# An antibody Fv on the helices and loop of CbtA

The surface this Fv covers on CbtA, a cytoskeleton-binding toxin from Escherichia coli, consists of helical stretches joined by a short loop. It mixes exposed aliphatic side chains with several arginines, so it offers both nonpolar packing and positive charge.

Target sequence: MKTLPVLPGQAASSRPSPVEIWQILLSRLLDQHYGLTLNDTPFADERVIEQHIEAGISLCDAVNFLVEKYALVRTDQPGFSACTRSQLINSIDILRARRATGLMTRDNYRTVNNITLGKYPEAK

Starting Fv: VH: QITLKESGPTLVKPTQTLTLTCTFSGFSLSTSDIGVSWIRQPPGKALEWLASIYYDDDKDYNPSLKSRLTVTKDTSKNQVVLTMTNMDPVDTATYYCARRDTGYFNYWGQGTLVTVSS VL: DIQMTQSPSSLSTSVGDRVTITCRASQDISVAVAWYQQKPGKAPKLLIYDLITLQSGVASRFSGSGSGTDFTFTISSLQPEDVATYFCQQLFEDPTTFGQGTKLEIK

Co-folded model of the target and the binder:
């Protein structure tokens, strides 16, 4: 199985691999919400991503583990809010990242649904 | 302005083949994410998705009806044609064509009621 | 196939009241839900997609919430023009499927 690194902001192929899906979405989520890159996290290593996918970890849980472990603070919330807000991401943040990165297309939406929810990719 | 309109027979006898044409304007089948879909609604019942067709002639069918359905297109005329074989009285429904964008249906035709009876 | 089960099947209430309609998916569909309005003799109209996103031109009194398997559609203050049938759609996978609808009437 060949997996190729995907640069931040690069459009996904019509049939991205599970690792590519994670790289694209993690890059977008980290940058958008925390001002970080993949290289600032253990997810710079494809093997770490593969291990999370094989373990059935959802993309949301993977990011939120980093947020809690490193006390990350969201940078994308405008101005003062009258309410204290969680620093965690949620399923809507994932969906918005998918839209921004071209991972809501006819060719990929089903695969991306499954991968982001921690379902096993088809094994062979 | 995006519009779609269904045309075809309103009365069909059991066992006959239904052919419906969707004529659309205000958009083209030019990207893989935009399709034209057929959805039906029996009187007083839920909508049922039938088929979708895209610019690259890729087609998706509802598995429960796939053996009876064919969808084709003529991009020069902005038309999509649904063919449904072996009609039965239970297939009586309003048939809609709709523009499908990333899973949801954002523009619909007015629908055409097709009655299947002897 | 993913089944979408709506409740209630019908609802009668007064202008200005808060209306709540629910859909339950037969499996986890994350936030992949759309809501439609259908008036008698008319085609469906998309109101909300991806759980919370209002379609352009849709009034802000309409909203969606939920996640996983349980989803809620709310009209914050019912207006006379809101008399219609409302139904949900799962966008998670094909065959995309719809709830059976909730008929909303004014007392």
């Amino acid at each position: 199985m060949k997996t190729l690194p995907v640069l931040p902001g690069q459009a996904a192929s019509s049939r991205p691999s599970p690792v590519e899906i994670w790289q694209i979405l993690l890059s977008r989520l980290l940058d958008q919400h925390y001002g970080l890159t993949l290289n600032d996290t253990p997810f710079a290593d494809e093997r770490v991503i593969e291990q999370h996918i094989e373990a059935g970890i959802s993309l949301c849980d993977a990011v939120n583990f980093l947020v809690e472990k490193y006390a990350l603070v969201r940078t994308d919330q405008p101005g003062f809010s009258a309410c204290t807000r969680s620093q965690l991401i949620n399923s809507i943040d994932i969906l918005r990242a998918r839209r921004a990165t071209g991972l809501m297309t006819r060719d990929n939406y089903r695969t991306v649904n499954n991968i982001t929810l921690g379902k096993y990719p088809e094994a062979k | 302005q995006i519009t779609l309109k269904e045309s075809g027979p309103t009365l069909v006898k059991p066992t006959q083949t239904l052919t419906l044409t969707c004529t659309f304007s205000g958009f083209s089948l030019s990207t893989s994410d935009i399709g034209v879909s057929w959805i039906r609604q029996p009187p007083g019942k839920a909508l049922e998705w039938l088929a979708s067709i895209y610019y690259d002639d890729d087609k998706d069918y509802n598995p429960s009806l796939k053996s009876r359905l064919t969808v084709t297109k003529d991009t020069s005329k902005n038309q999509v044609v649904l063919t449904m074989t072996n009609m039965d009285p239970v297939d009586t429904a309003t048939y809609y064509c709709a523009r499908r964008d990333t899973g949801y249906f954002n523009y619909w035709g007015q629908g055409t009621l097709v009655t299947v009876s002897s | 196939d993913i089944q979408m089960t709506q409740s209630p099947s019908s609802l009668s209430t007064s202008v200005g009241d808060r209306v709540t309609i629910t859909c339950r998916a037969s499996q986890d569909i994350s936030v992949a839900v759309a809501w439609y309005q259908q008036k008698p003799g008319k085609a469906p109209k998309l109101l909300i997609y991806d759980l919370i996103t209002l379609q352009s031109g849709v009034a802000s009194r309409f909203s969606g919430s939920g996640s996983g398997t349980d989803f809620t559609f709310t009209i914050s203050s019912l207006q006379p023009e809101d008399v219609a049938t409302y139904f949900c759609q799962q966008l998670f996978e094909d065959p995309t499927t719809f709830g059976q609808g909730t008929k909303l009437e004014i007392k």

All structures and binding effects described here are computed, with no measurement behind them. Binder residues are marked HC or LC for the heavy or light chain, and unmarked residues belong to the target. Numbering runs sequentially along each chain.

At the outset, the HC holds the loop. HC Y54 lies against R106, HC D56 and HC D58 form salt bridges to it, and HC S32 and HC D33 add hydrogen bonds. The LC covers the helices, touching S91, I92, L95, N113 and L117, and pairing LC D50 with R99. Each step is compared with the reference, meaning the best design so far, initially this Fv.

## The LC loops on the helices

Step 1 combines D to Y at HC position 58, V to G at LC position 31 and F to H at LC position 92. Per the model, binding moves sharply downward from the reference. No reliable pose emerges, so we know only what the old residues provide: HC D58 pairs with R106, LC V31 covers S91 and L95, and LC F92 lies against N113 and L117. Giving up charge and nonpolar surface together is plausibly costly, but the blame cannot be divided.

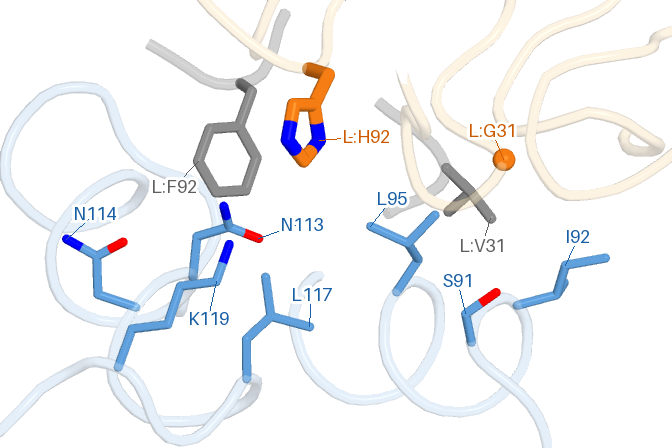
F to H at LC position 92 and V to G at LC position 31, with old side chains gray, new ones orange, and target residues including S91, L95, N113 and L117 blue. Dashes in these pictures mark polar contacts in a single prediction; a bond that most other predictions lack is treated as absent in the text.

Step 2 brings S to Y at HC position 32, S to Y at LC position 30 and V to F at LC position 31. Relative to the reference, the set seems to favor complex formation in the prediction. HC Y32 keeps the backbone hydrogen bond to R106, rests against P5 and D107, and hydrogen bonds to D107. LC Y30 extends beyond L117 to S91 and N113 and hydrogen bonds to T116, while LC F31 adds R98 and M104 to the valine's footprint.

Elsewhere, LC T53 settles against R99, HC D58 loses its packing against R106, and LC F92 loses its backbone hydrogen bond to N113. The rings probably fill space that the smaller residues leave open, though none can take the credit alone. All three mutations carry forward into the new reference.

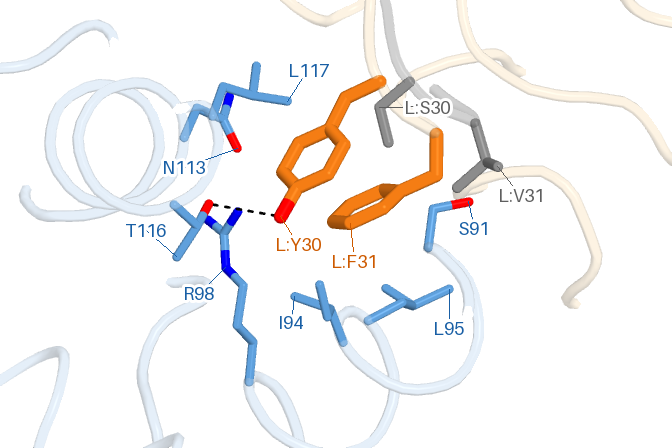
V to F at LC position 31 and S to Y at LC position 30, near S91, L95, R98, T116 and L117.

Step 3 changes Y to S at LC position 49, in the framework. This variant's predicted affinity sinks far below that of the reference. Either residue only grazes R99, but with serine, neighboring LC D50 leaves L95 and LC Y30 loses N113 and T116. The tyrosine may therefore act indirectly, supporting the way the LC sits on the helices.

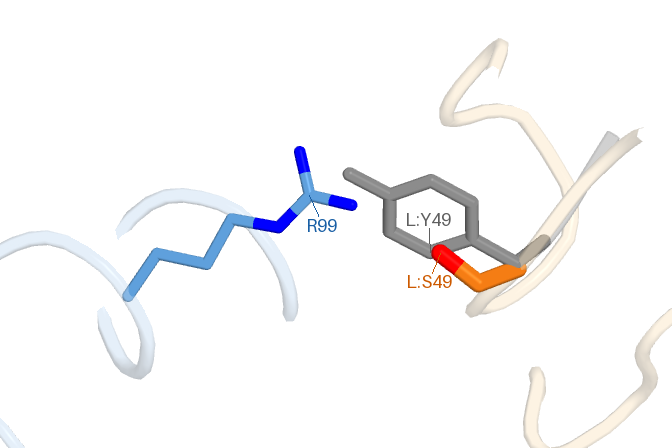
Y to S at LC position 49, beside R99.

## The HC around R106

Step 4 is Y to D at HC position 54, in CDR-H2. Were the binder to take on this mutation, the expected result would be a loss of binding. The aspartate stays against R106 and gains a salt bridge to it, but HC D56 and HC D58 both lose theirs. Another carboxylate seems to compete for an arginine that already has partners.

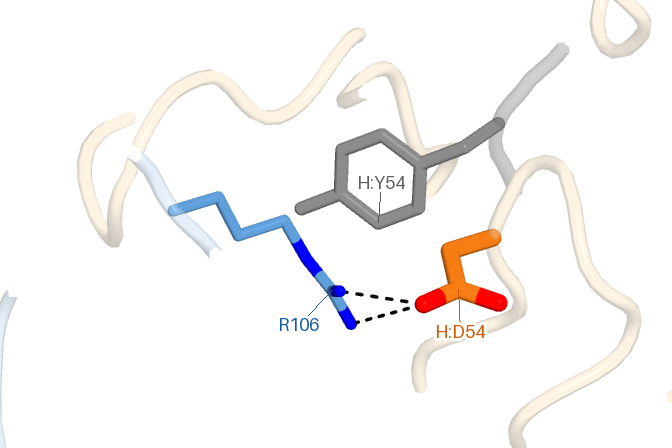
Y to D at HC position 54, beside R106.

Step 5 takes D to Y at HC position 58 on its own. In predicted binding, the variant is severely impaired. Tyrosine cannot replace the aspartate's salt bridge to R106, and the complex has no dependable geometry. The charge probably matters here, and this mutation could be enough to account for step 1, although that does not clear the other two.

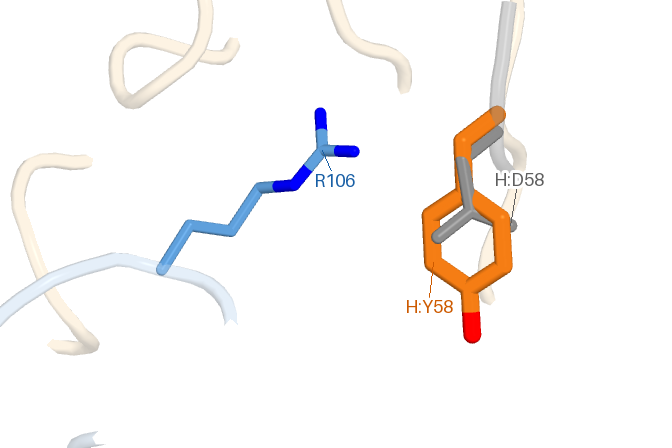
D to Y at HC position 58 beside R106, with the old binder laid onto the new pose.

Step 6 returns Y to S at HC position 32, in CDR-H1. Modelled binding moves far downward relative to the reference. The ring that meets P5 and D107 is gone, and the Fv cannot be placed with confidence. Serine appears to suit this background poorly, but without a pose we cannot say that those particular contacts are the reason.

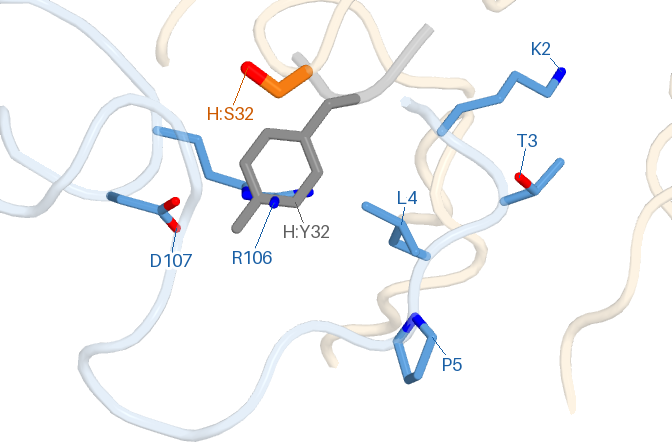
Y to S at HC position 32, near P5, R106 and D107.

## The LC along R99, R110 and L117

Step 7 changes T to Y at LC position 53, in CDR-L2. The mutation is predicted to strongly disfavor complex formation. The threonine both hydrogen bonds to R99 and packs against it, whereas the tyrosine variant gives no trustworthy pose. A long aromatic side chain may simply not fit where a short one places its hydroxyl beside the arginine.

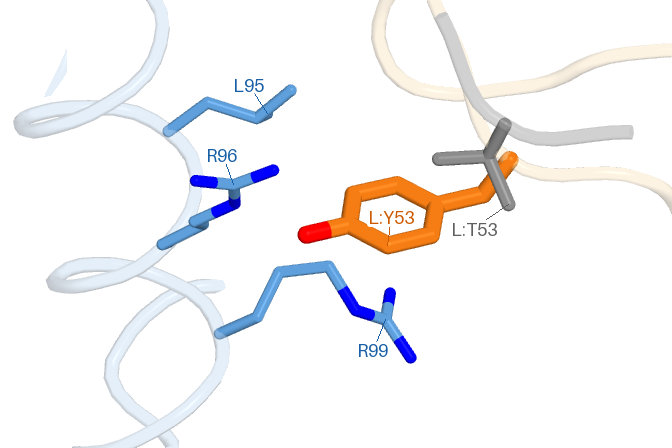
T to Y at LC position 53, near L95, R96 and R99.

Step 8 is E to S at LC position 93, in CDR-L3. Computed affinity drops far below that of the reference. The glutamate only brushes R110, and the serine variant's placement is uncertain, so direct contacts explain little. Longer-range attraction between an acid and this arginine-rich surface is one possibility.

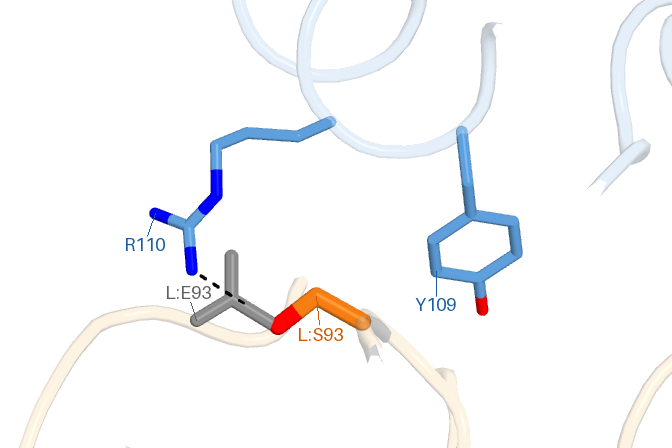
E to S at LC position 93 near Y109 and R110, with the old binder laid onto the new pose.

Step 9 makes three LC mutations: Y to V at position 30, F to Y at position 31 and I to Q at position 52. Were the binder to adopt them, the predicted result would be a large loss of binding. In the reference, LC Y30 spans S91, N113 and L117, LC F31 reaches L95 and M104, and LC I52 meets I92. There is no credible new pose to compare. A smaller residue and added polarity could each spoil this packing, and their effects are not separable.

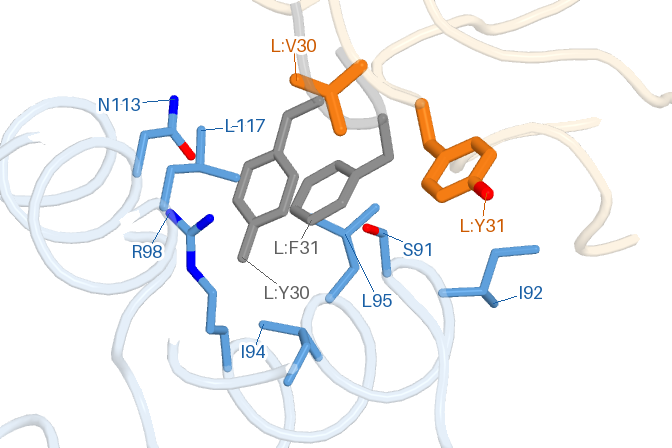
F to Y at LC position 31 and Y to V at LC position 30, near S91, L95, R98 and L117.

## CDR-H1 and the LC rim

Step 10 changes Y to Q at HC position 32. As for predicted binding, the variant is essentially unchanged. Glutamine keeps none of the tyrosine's contacts with P5, R106 or D107 and makes no lasting ones of its own. Those interactions thus look dispensable, and the contacts do not explain why serine fares so much worse.

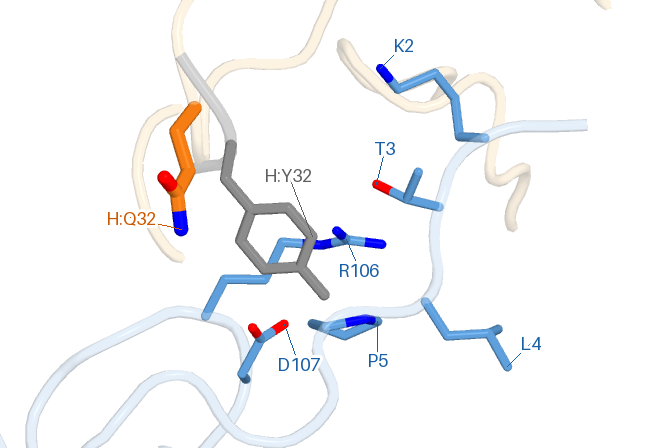
Y to Q at HC position 32, near P5, R106 and D107.

Step 11 combines Y to F at LC position 30, A to F at LC position 32 and Y to W at LC position 49. By the calculation, binding moves steeply downward. LC F32 packs against Y109 and N113, and LC W49 against R99, where their predecessors hardly reach the target. However, the pose shifts: LC F30 retains only L117, LC F31 leaves R98 and M104, and LC I52 leaves I92. The added bulk may lever the LC out of position, and the missing hydroxyl at LC position 30 could also contribute.

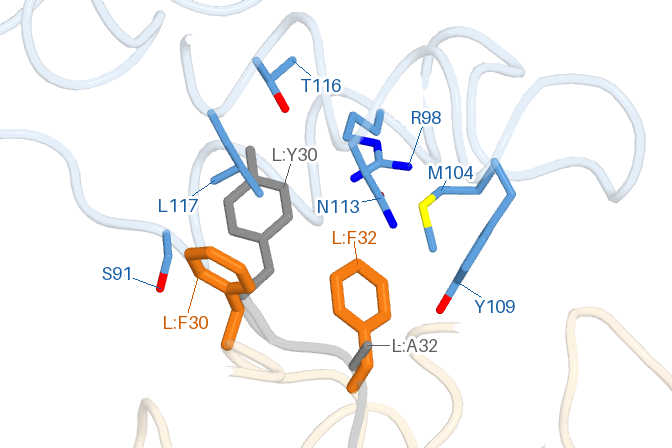
Y to F at LC position 30 and A to F at LC position 32, near Y109, N113, T116 and L117.

Step 12 is L to I at LC position 51. In the model, it seems to leave complex formation unaffected. Both isomers lie against I92, suggesting that either aliphatic shape will do. The HC picks up contacts with T3 while LC T53 loses its packing against R99, and the reference keeps its leucine.

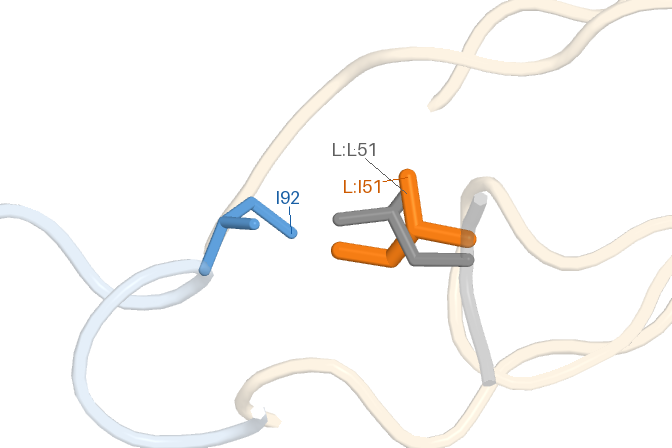
L to I at LC position 51, beside I92.

Step 13 changes Y to Q at LC position 30. The variant's predicted affinity stays about level with the reference. Glutamine gives up S91 and N113 but preserves the hydrogen bond to T116 and the packing against L117. Reach and a polar tip may matter more than a ring, a combination that serine, valine and phenylalanine all lack. The tyrosine stays in the reference.

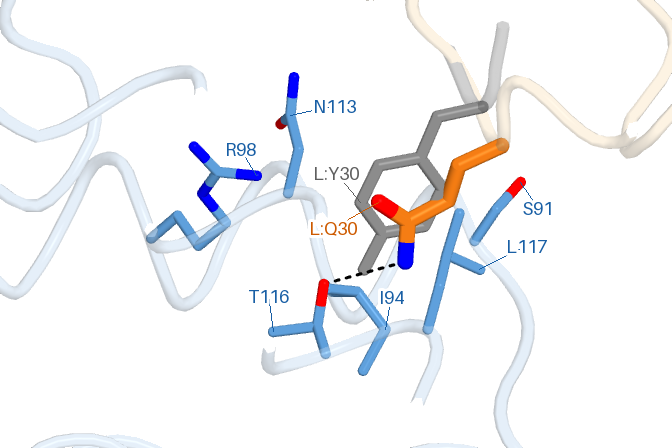
Y to Q at LC position 30, near S91, N113, T116 and L117.

## The loops around R106, Y109 and R110

Step 14 is E to Q at LC position 93. With this mutation, the binder would be expected to suffer a large loss of binding. The glancing contact with R110 disappears, HC D56 loses its salt bridge to R106, and LC Y30 lets go of N113 and T116. Glutamine keeps roughly the shape of glutamate, so this result and the serine one together point to the negative charge.

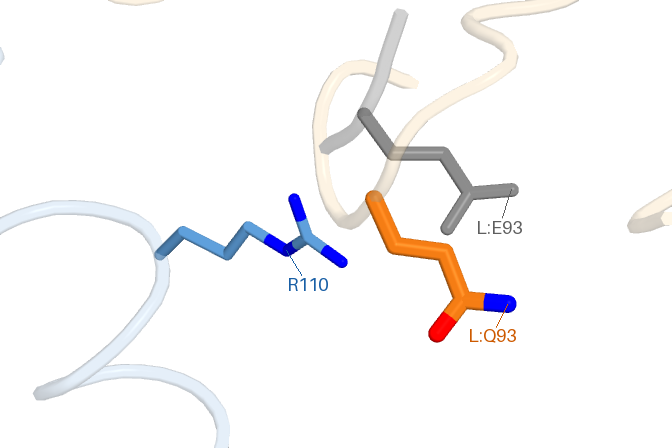
E to Q at LC position 93, beside R110.

Step 15 changes G to Y at HC position 103, in CDR-H3. In terms of computed binding, the variant is improved. Where glycine has no persistent contact, tyrosine packs against R106, Y109 and R110 and hydrogen bonds to the R106 backbone. LC F31 also gains Y109, and the LC L91 backbone hydrogen bonds to R110. The ring appears to fill a gap where loop meets helix, outweighing any repulsion from HC R100, now close to R110. This variant becomes the reference.

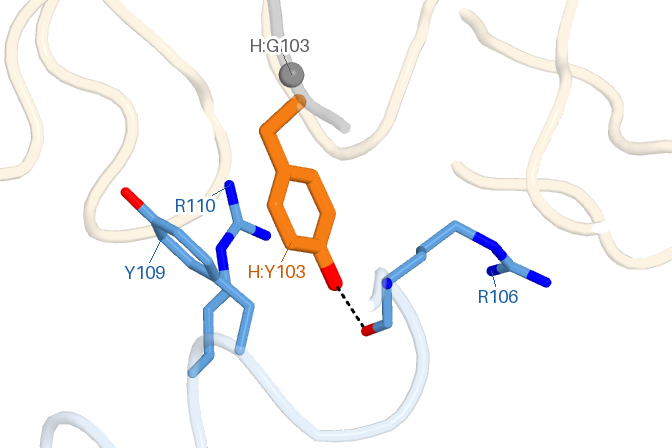
G to Y at HC position 103, near R106, Y109 and R110.

Step 16 is T to I at neighboring HC position 102. Per the model, binding moves downward from the new reference. Both side chains rest against Y109, so the contacts offer no explanation. The smaller, more polar threonine may suit these charged surroundings better, and it is retained.

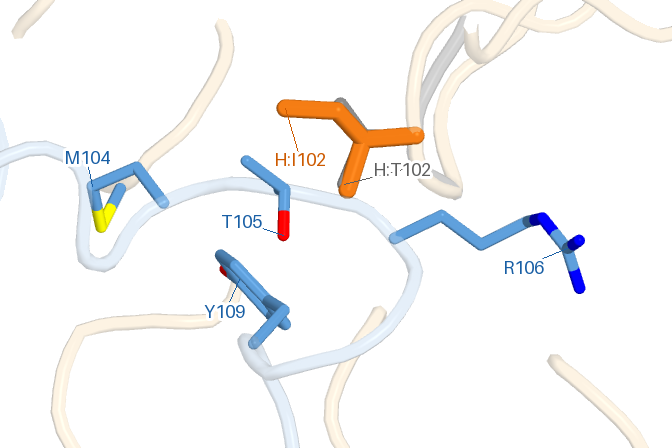
T to I at HC position 102, near M104, T105, R106 and Y109.

Step 17 changes Y to P at HC position 32. Relative to the reference, it seems to slightly favor complex formation in the prediction. In the background containing HC Y103, HC Y32 no longer holds the target steadily, whereas HC P32 makes a backbone hydrogen bond to R106. HC D33 gains packing against T105, while HC D56 loses its salt bridge to R106. Proline may help by restraining the shape of CDR-H1, and it carries forward.

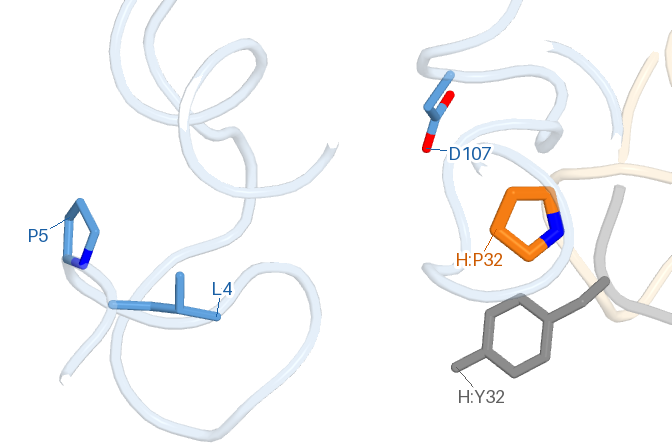
Y to P at HC position 32, near L4, P5 and D107.

## The interface as a whole

The best design of the series carries HC P32, HC Y103, LC Y30 and LC F31. Its predicted binding is far better than that of the starting Fv, and its interface is modelled with confidence.

Best design: VH: QITLKESGPTLVKPTQTLTLTCTFSGFSLSTPDIGVSWIRQPPGKALEWLASIYYDDDKDYNPSLKSRLTVTKDTSKNQVVLTMTNMDPVDTATYYCARRDTYYFNYWGQGTLVTVSS VL: DIQMTQSPSSLSTSVGDRVTITCRASQDIYFAVAWYQQKPGKAPKLLIYDLITLQSGVASRFSGSGSGTDFTFTISSLQPEDVATYFCQQLFEDPTTFGQGTKLEIK

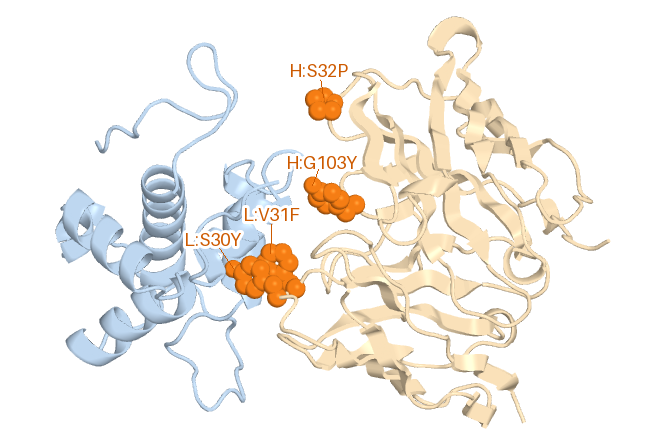
The whole final complex, with the target pale blue, the binder pale orange and the side chains that differ from the start as orange spheres.

Around R106, the predictions favor a ring at HC position 54, an acid at HC position 58, and a tyrosine at HC position 103 that also reaches Y109 and R110. They prefer threonine to isoleucine at HC position 102. At HC position 32, proline has a slight edge over tyrosine, while in an earlier background glutamine is tolerated and serine is costly.

On the helices, they favor a long, polar-tipped side chain at LC position 30 for T116 and L117. Phenylalanine at LC position 31 covers L95, R98 and M104, though it is never tested alone. Leucine or isoleucine serves at LC position 51, and the preferred design meets R99 with LC D50 and the compact LC T53. LC Y49 and LC E93 are worth keeping despite their scant contact with the target.

The predictions argue against neutralizing HC D58 or LC E93, crowding another acid around R106, putting a large ring at LC position 53, or adding bulk at several LC positions in a way that displaces the existing packing.